# Tuning a nanobody interface by substitution

The target is a ubiquitin Mut7-C domain-containing protein from a Candidatus Rokubacteria bacterium, possibly just one domain of it.

Target sequence: MERSGEAGGHPSRRSLADRRGAALRRGRRRVRRSLIVEVRLFATFTSYLPPRDRATGATALDVPAGATVDDVAVRLGIPEAMARVALVNGEDAGPERHLSAGDVVTLFPPLMGGV

Starting nanobody (VHH): QVQLVETGGGLVQTGGSLRLSCKASGRGLNLYTVGWFRQAPGKERDFVAKIIWGYGITTYADSVKGRFTISRDNASNMVYLLMNNLKPEDTAVYYCAAAHYIRLGFRDPGNIDYWGQGTQVTVSS

Structure prediction before any mutation:
């Protein structure tokens, strides 16, 4: 697991919180239960990455807890009508697959060609 | 039908490197995931690495990440496994494996459509 986060919580004004009702600001802040996932896009899908990430084909996303593979595609702006294949941690995943912190989500257009 | 033939196994010392090759033959290889499994004595076949041929999308078992690299060469229909920093626990028969890229569960040997005959890798202390 990569811990590359900017350890940069700037100090808050702490004297305002009381014990009872305040709850620890740091621990309950925004009840923002989010996940960091890595997203890898291939082929024509790389154009949906932020420009600085297109050369590597990958970006990190901060998504809400409970987010699905489809939610990642929506966040990146991949059109709903566009066919795609998704992997989570290298295994095929459906659009409704829920994500966990540290998951690697890979999206690409279906391969063409006959068998 | 796809046929797979492995070469490149051998004896190597701890810390050494070895490259395995898998010659694939058949039509429509670009639609396949090709990869490697290994089987140590007394153990089941374990997933090592795979590559989706058409896009070159790679996946590795955690135990080999950073040490092994899978690649393919379209001109020669070869899939390679470059193994660096080998350890005694890497000792095993290595098998090339293939399944259609949409097949669920490539990591499970029961979902593999085609196997090679295997090549022995032995890492000495």
């Amino acid at each position: 697991m990569e811990r590359s986060g900017e350890a940069g919580g700037h100090p808050s004004r702490r004297s305002l919180a009381d014990r009872r009702g305040a709850a620890l600001r740091r621990g309950r802040r925004r009840v923002r239960r989010s996940l960091i996932v890595e997203v890898r896009l291939f082929a024509t899908f790389t154009s949906y990455l932020p420009p600085r990430d297109r050369a590597t084909g990958a970006t990190a996303l901060d998504v809400p807890a409970g987010a699905t593979v489809d939610d990642v595609a929506v966040r990146l702006g991949i059109p709903e009508a566009m066919a795609r294949v998704a992997l989570v941690n290298g295994e095929d995943a459906g659009p409704e697959r829920h994500l966990s912190a540290g998951d690697v989500v890979t999206l690409f257009p279906p391969l063409m060609g006959g068998v | 039908q796809v046929q797979l033939v492995e070469t490149g196994g051998g004896l190597v010392q701890t810390g050494g490197s070895l490259r395995l090759s898998c010659k694939a033959s058949g039509r429509g290889l670009n639609l396949y995931t090709v990869g490697w499994f290994r089987q140590a004595p007394g153990k089941e076949r374990d997933f090592v690495a795979k590559i989706i041929w058409g896009y070159g999308i790679t996946t590795y078992a955690d135990s080999v990440k950073g040490r092994f690299t899978i690649s393919r060469d379209n001109a020669s229909n070869m899939v390679y496994l470059l193994m660096n920093n080998l350890k005694p626990e890497d000792t095993a028969v290595y098998y090339c494996a293939a399944a259609h890229y949409i097949r669920l569960g490539f990591r499970d040997p029961g979902n593999i459509d085609y196997w090679g005959q295997g090549t022995q890798v032995t890492v000495s202390s």

Numbering runs sequentially along each chain, not by an antibody scheme. All structures and binding effects here are computed estimates, not measurements.

The target's site includes strand residues F42, V85, T106 and F108, an acidic loop from N89 to D92, and a loop from P109 to G114. The binder meets it with CDR1 (N30, L31), CDR2 (K50, I52, Y55, I57, T59) and CDR3 (Y101, L104, R107).

Each round alters the baseline, the best binder so far. Substitutions carry forward only when a variant becomes the new baseline.

## Round 1

The variant with Y to W at position 55 and R to Y at position 107 looks like a far worse binder than the baseline in the prediction. Originally, Y55 rests against target A43, F108, P109 and L111 and hydrogen-bonds to the P109 backbone, while R107 forms a salt bridge with target E91. The variant has no reliable placement, and either substitution could be responsible.

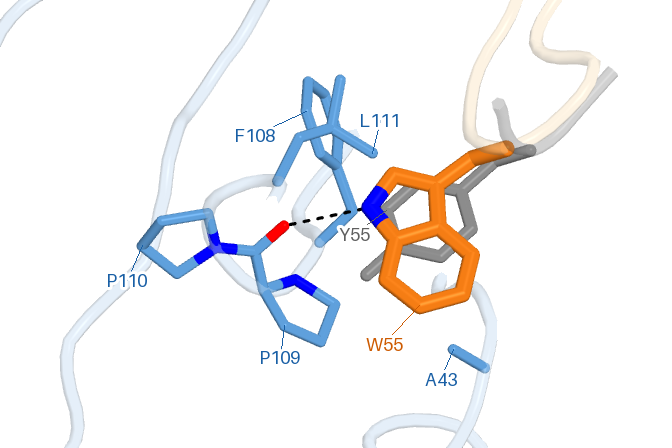
Y to W at position 55 near target A43, F108, P109 and L111, with the old side chain gray, the new one orange and target residues blue. Only one of the repeated predictions is pictured each time, with dashes for its possible hydrogen bonds; the text follows the consensus of the predictions, so the two can differ.

## Round 2

What Y to F at positions 55 and 101 does to predicted binding is reduce it sharply. Binder Y101 lies against target V85, F108 and L111 and hydrogen-bonds to the L111 backbone. Phenylalanine keeps each ring but lacks the hydroxyl, so lost hydrogen bonds may explain why no dependable complex emerges.

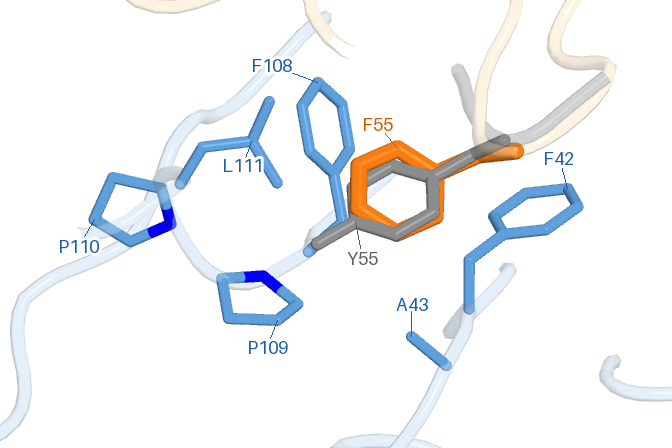
Y to F at position 55 near target F108, P109 and L111.

## Round 3

Put simply, I to V at position 57 with R to E at position 107 is predicted to make this binder stick much less tightly. Binder I57 covers target F42, T106 and F108, and valine offers less surface. Glutamate at 107 would face a like charge in target E91. The pose becomes uncertain, and the two effects cannot be separated.

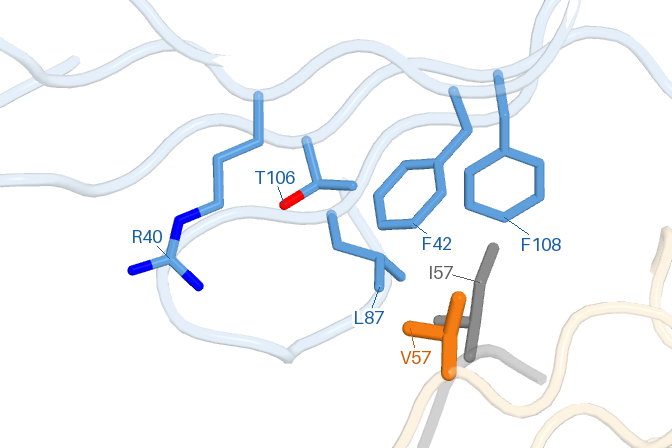
I to V at position 57 near target F42, T106 and F108.

## Round 4

Under Y to L at position 55, the modelled interface becomes far weaker. This substitution alone leaves no convincing pose. Leucine is hydrophobic, but it presumably cannot replace the flat ring against target F108 and P109, and its side chain makes no hydrogen bond.

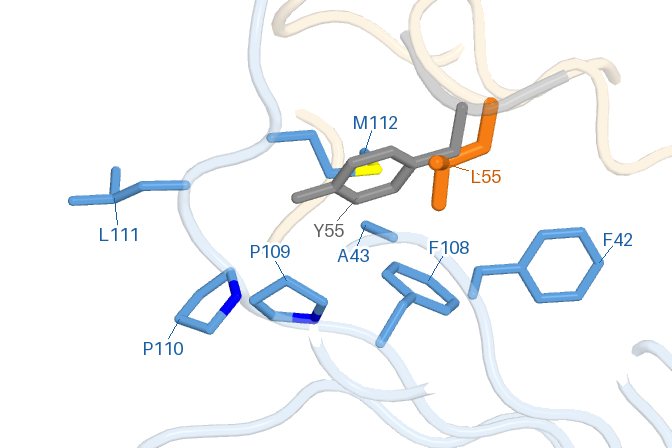
Y to L at position 55 near target A43, F108, P109 and L111.

## Round 5

For the variant with I to D at position 52, predicted binding deteriorates greatly. Binder I52 touches target F108, whereas the variant cannot be placed reliably. A carboxylate beside this nonpolar surface probably gives up water without finding a partner.

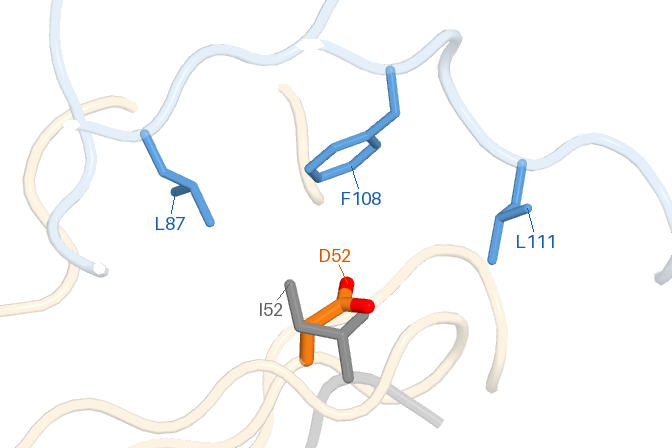
I to D at position 52 near target L87, F108 and L111.

## Round 6

Here Y to F at position 101 is examined alone. Predicted binding is greatly diminished, with no trustworthy pose. Only a hydroxyl is removed, which suggests that the hydrogen bond to the target's L111 backbone is important. This substitution could account for round 2 by itself.

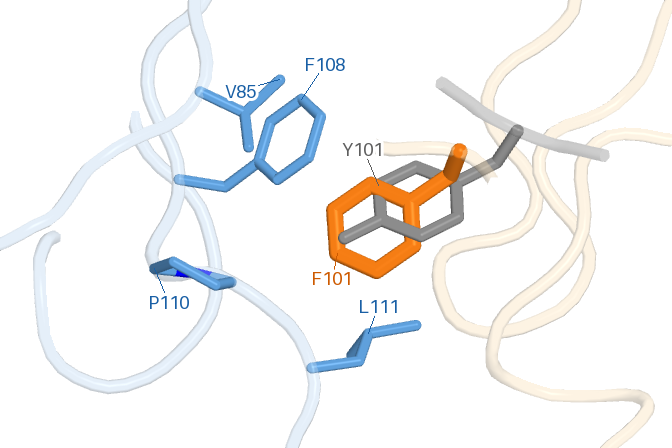
Y to F at position 101 near target V85, F108 and L111.

## Round 7

The variant with L to M at position 104 and G to R at position 105 looks like a better binder in the prediction, and becomes the baseline. M104 lies against target D92 as leucine did. R105 has no lasting contact, though its charge may suit the acidic loop. Binder R107 gains a hydrogen bond to the target's N89 backbone, while binder N30 loses its bond to target M112. Neither substitution can claim the gain alone.

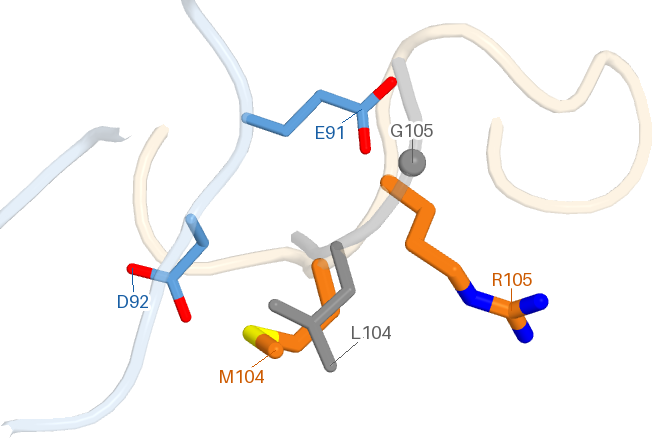
L to M at position 104 and G to R at position 105 near target E91 and D92.

## Round 8

What I to W at position 57 with M to E at position 104 does to expected binding is cut it drastically. No credible pose remains. Tryptophan may crowd target F42 and F108, where isoleucine fitted, and glutamate may repel target D92, which methionine touched.

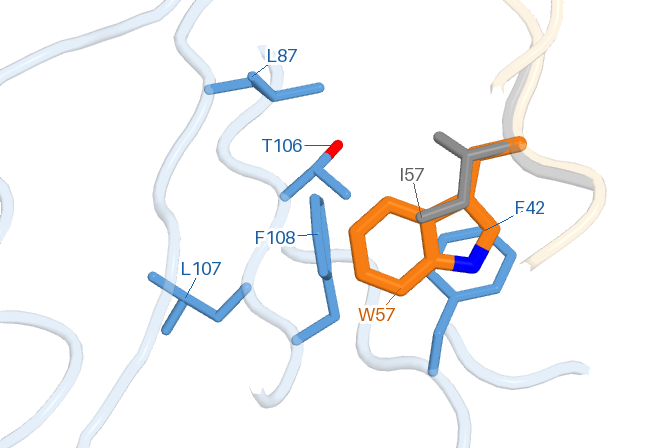
I to W at position 57, with the variant laid onto the earlier pose, near target F42, T106 and F108.

## Round 9

Put simply, G to V at position 54 with M to K at position 104 is predicted to loosen the binder's hold. V54 now presses on target L111, which glycine only grazed, but binder Y55 loses that contact, suggesting that valine displaces it. K104 only brushes target D92 despite their opposite charges, and binder R107 loses its bond to target N89.

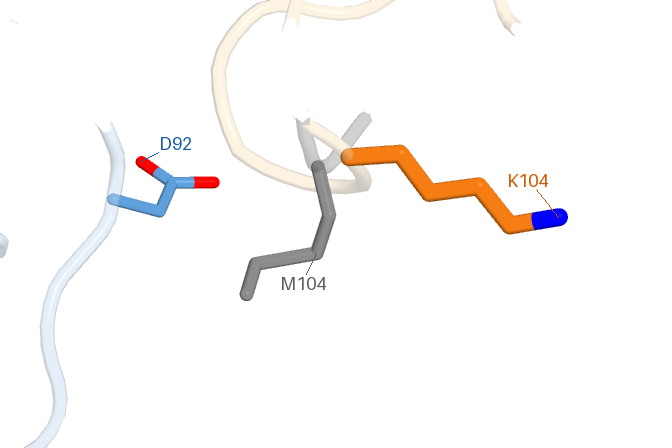
M to K at position 104 near target D92.

## Round 10

Under Y to L at position 55 and Y to R at position 101, the modelled interface becomes much weaker. Both rings against target F108 and L111 are gone, and the pose is unresolved. Leucine at 55 was already costly alone, so this says little about arginine.

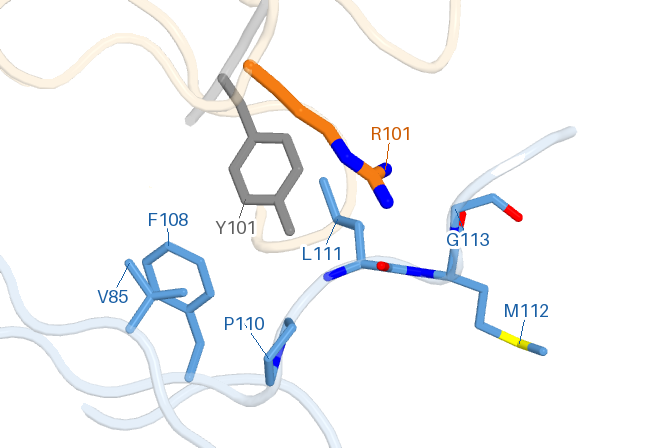
Y to R at position 101, with the variant laid onto the earlier pose, near target V85, F108 and L111.

## Round 11

For the variant with G to D at position 54 and Y to I at position 55, predicted binding falls steeply. No reliable complex forms. Aspartate would bring charge near target L111, and isoleucine, like leucine, lacks the ring and hydroxyl that presumably suit target P109.

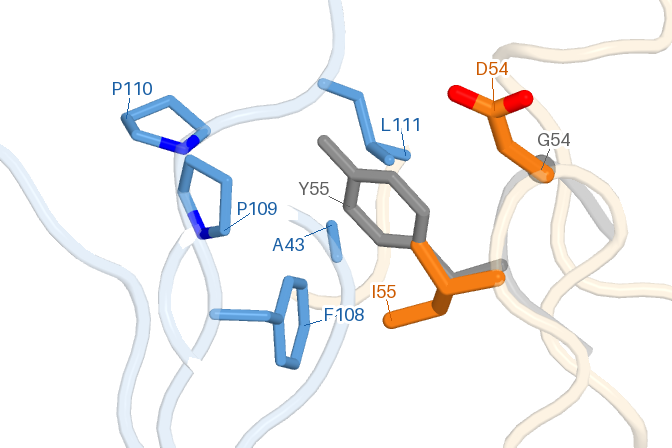
Y to I at position 55 and G to D at position 54 near target F108, P109 and L111.

## Round 12

Here A to G at position 99 and R to G at position 107 are examined. Predicted binding is enhanced, giving a new baseline. Position 99 has no stable target contact either way. G107 gives up arginine's salt bridge to target E91 and bond to N89, but hydrogen-bonds to E91 through its backbone. Binder I57 regains contact with target T106, while binder M104 leaves target D92. The glycines may let CDR3 settle differently, though their contributions cannot be separated.

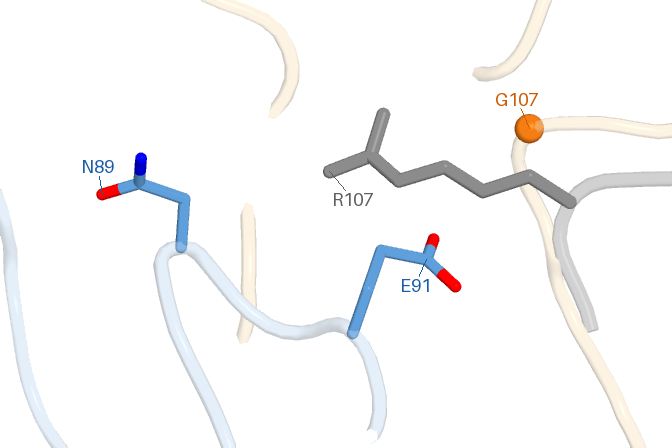
R to G at position 107 near target N89 and E91.

## Round 13

The variant with I to Y at position 57 and Y to S at position 101 looks like a far poorer binder in the prediction. Its placement is uncertain. Tyrosine may be too bulky beside target F42 and T106, while serine is probably too short to cover target F108 or reach the L111 backbone.

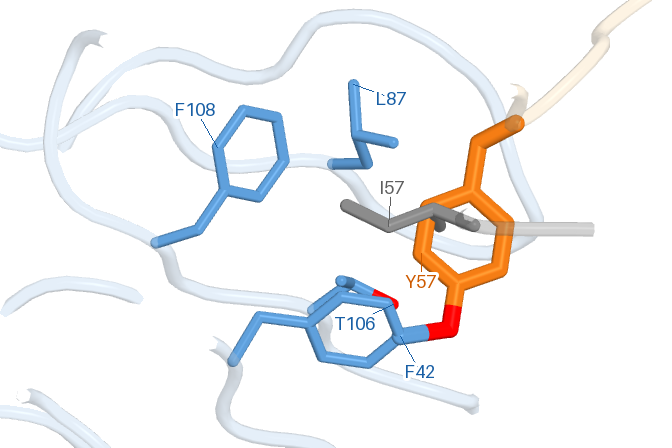
I to Y at position 57 near target F42, T106 and F108.

## Round 14

What I to R at position 102 does to predicted binding is improve it, and this variant becomes the baseline. Isoleucine hardly reached target D92. Arginine forms a salt bridge with it and also lies against target V85, so its length and charge both appear useful. Binder I52 loses contact with target F108, suggesting that round 5 reflected the added charge more than the missing contact.

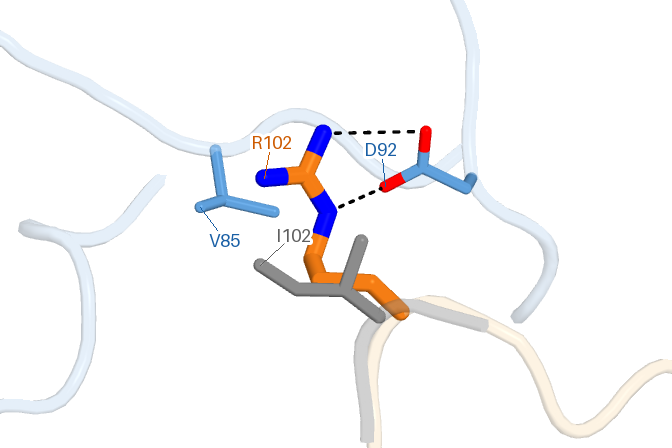
I to R at position 102 near target V85 and D92.

## Round 15

Put simply, R to A at position 102 with G to R at position 107 is expected to make the binder stick far less tightly. R107 restores its salt bridge to target E91, but A102 loses the bridge to target D92 and the contact with V85. Binder Y101 also leaves target V85, and binder R105 leaves target E91, which it touches in the baseline. The two bridges seem not to be interchangeable.

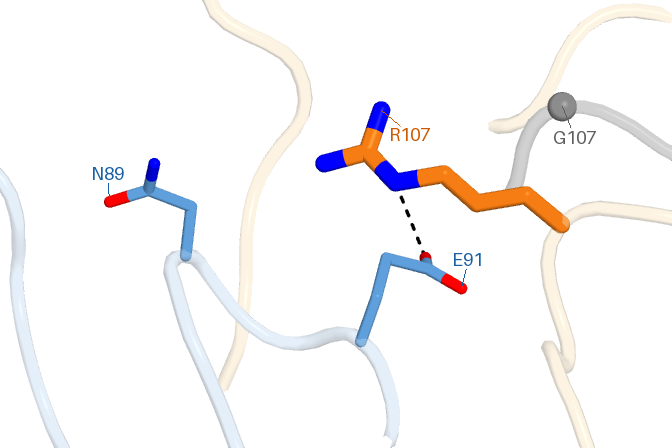
G to R at position 107 near target N89 and E91.

## Round 16

Under H to Q at position 100, the modelled interface is about as strong as before, and the baseline stays. Neither side chain contacts the target consistently, which probably explains the tolerance. Binder R105 loses contact with target E91 at no evident cost.

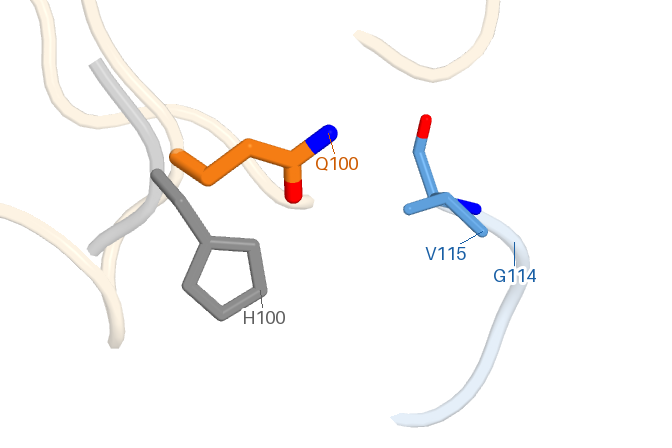
H to Q at position 100 near target G114 and V115.

## Round 17

For the variant with K to T at position 50 and R to N at position 102, predicted binding deteriorates severely. K50 touches target G90 and hydrogen-bonds to its backbone, but threonine makes no stable contact. N102 only skims target D92, without a salt bridge. Both replacements probably lack reach, and either could drive the loss.

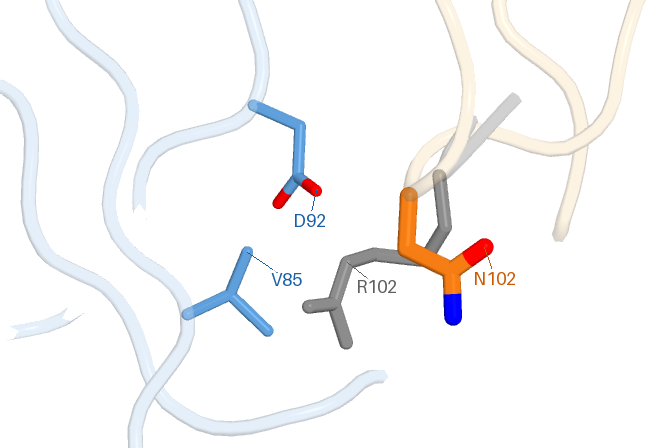
R to N at position 102 near target V85 and D92.

## Round 18

Here F to I at position 106 is examined. Predicted binding is essentially unaffected, so the baseline stays. Both residues hydrogen-bond to target E91 through their own backbone, which may make the side chain secondary. Isoleucine adds packing against target G90 and E91 without clear benefit.

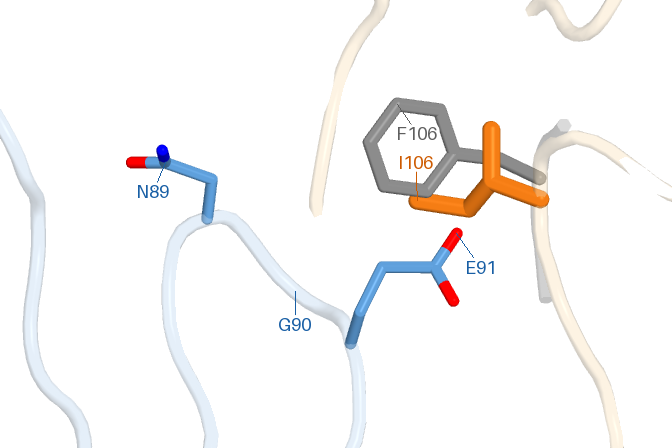
F to I at position 106, with the old binder laid onto the new pose, near target N89, G90 and E91.

## Round 19

The variant with Y to R at position 55 and I to P at position 57 looks like a much worse binder in the prediction. It has no dependable pose. Arginine would bring charge to the nonpolar surface around target F108 and P109, while proline may distort CDR2 and uncover target F42.

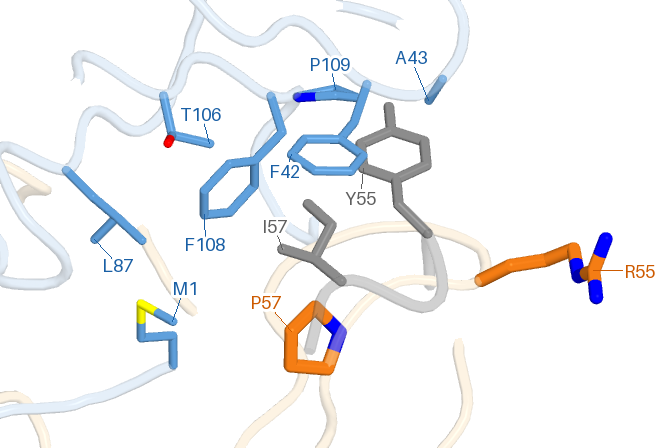
Y to R at position 55 and I to P at position 57 near target F42, F108 and P109.

## What this target asks of a binder

The best design comes from round 14 and is predicted to bind far better than the start, in a confidently modelled complex. It carries A to G at position 99, I to R at 102, L to M at 104, G to R at 105 and R to G at 107.

Final sequence: QVQLVETGGGLVQTGGSLRLSCKASGRGLNLYTVGWFRQAPGKERDFVAKIIWGYGITTYADSVKGRFTISRDNASNMVYLLMNNLKPEDTAVYYCAAGHYRRMRFGDPGNIDYWGQGTQVTVSS

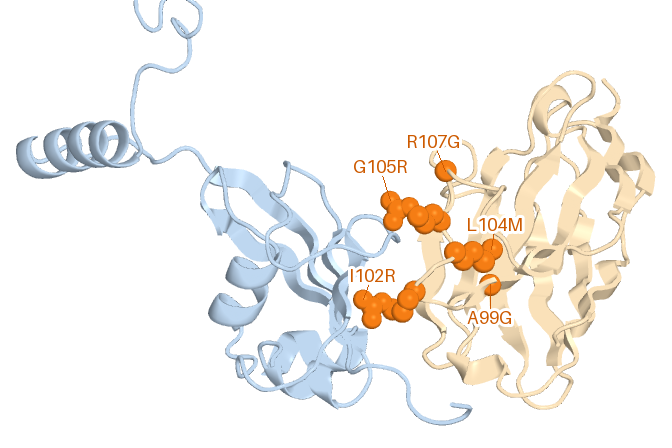
The final complex, with the target pale blue, the binder pale orange and side chains that differ from the start as orange spheres.

The predictions favor tyrosines at binder positions 55 and 101, whose rings cover target F108 and L111 and whose hydroxyls presumably make the bonds to the target backbone. They also favor keeping I57 against target F42, T106 and F108, and K50 at target G90, although neither was changed alone.

At the acidic loop, the predictions favor arginine at binder position 102, reaching target D92 across V85. Target E91 can be served by a backbone hydrogen bond from binder position 106, and glycine at 107 does well alongside glycine at 99. Positions 100 and 106 tolerate the substitutions tried.

The predictions argue against replacing either tyrosine or putting a negative charge at position 52. Less certainly, since these changes came in pairs, they discourage shortening R102, adding a side chain at 54, or facing the acidic loop with glutamate.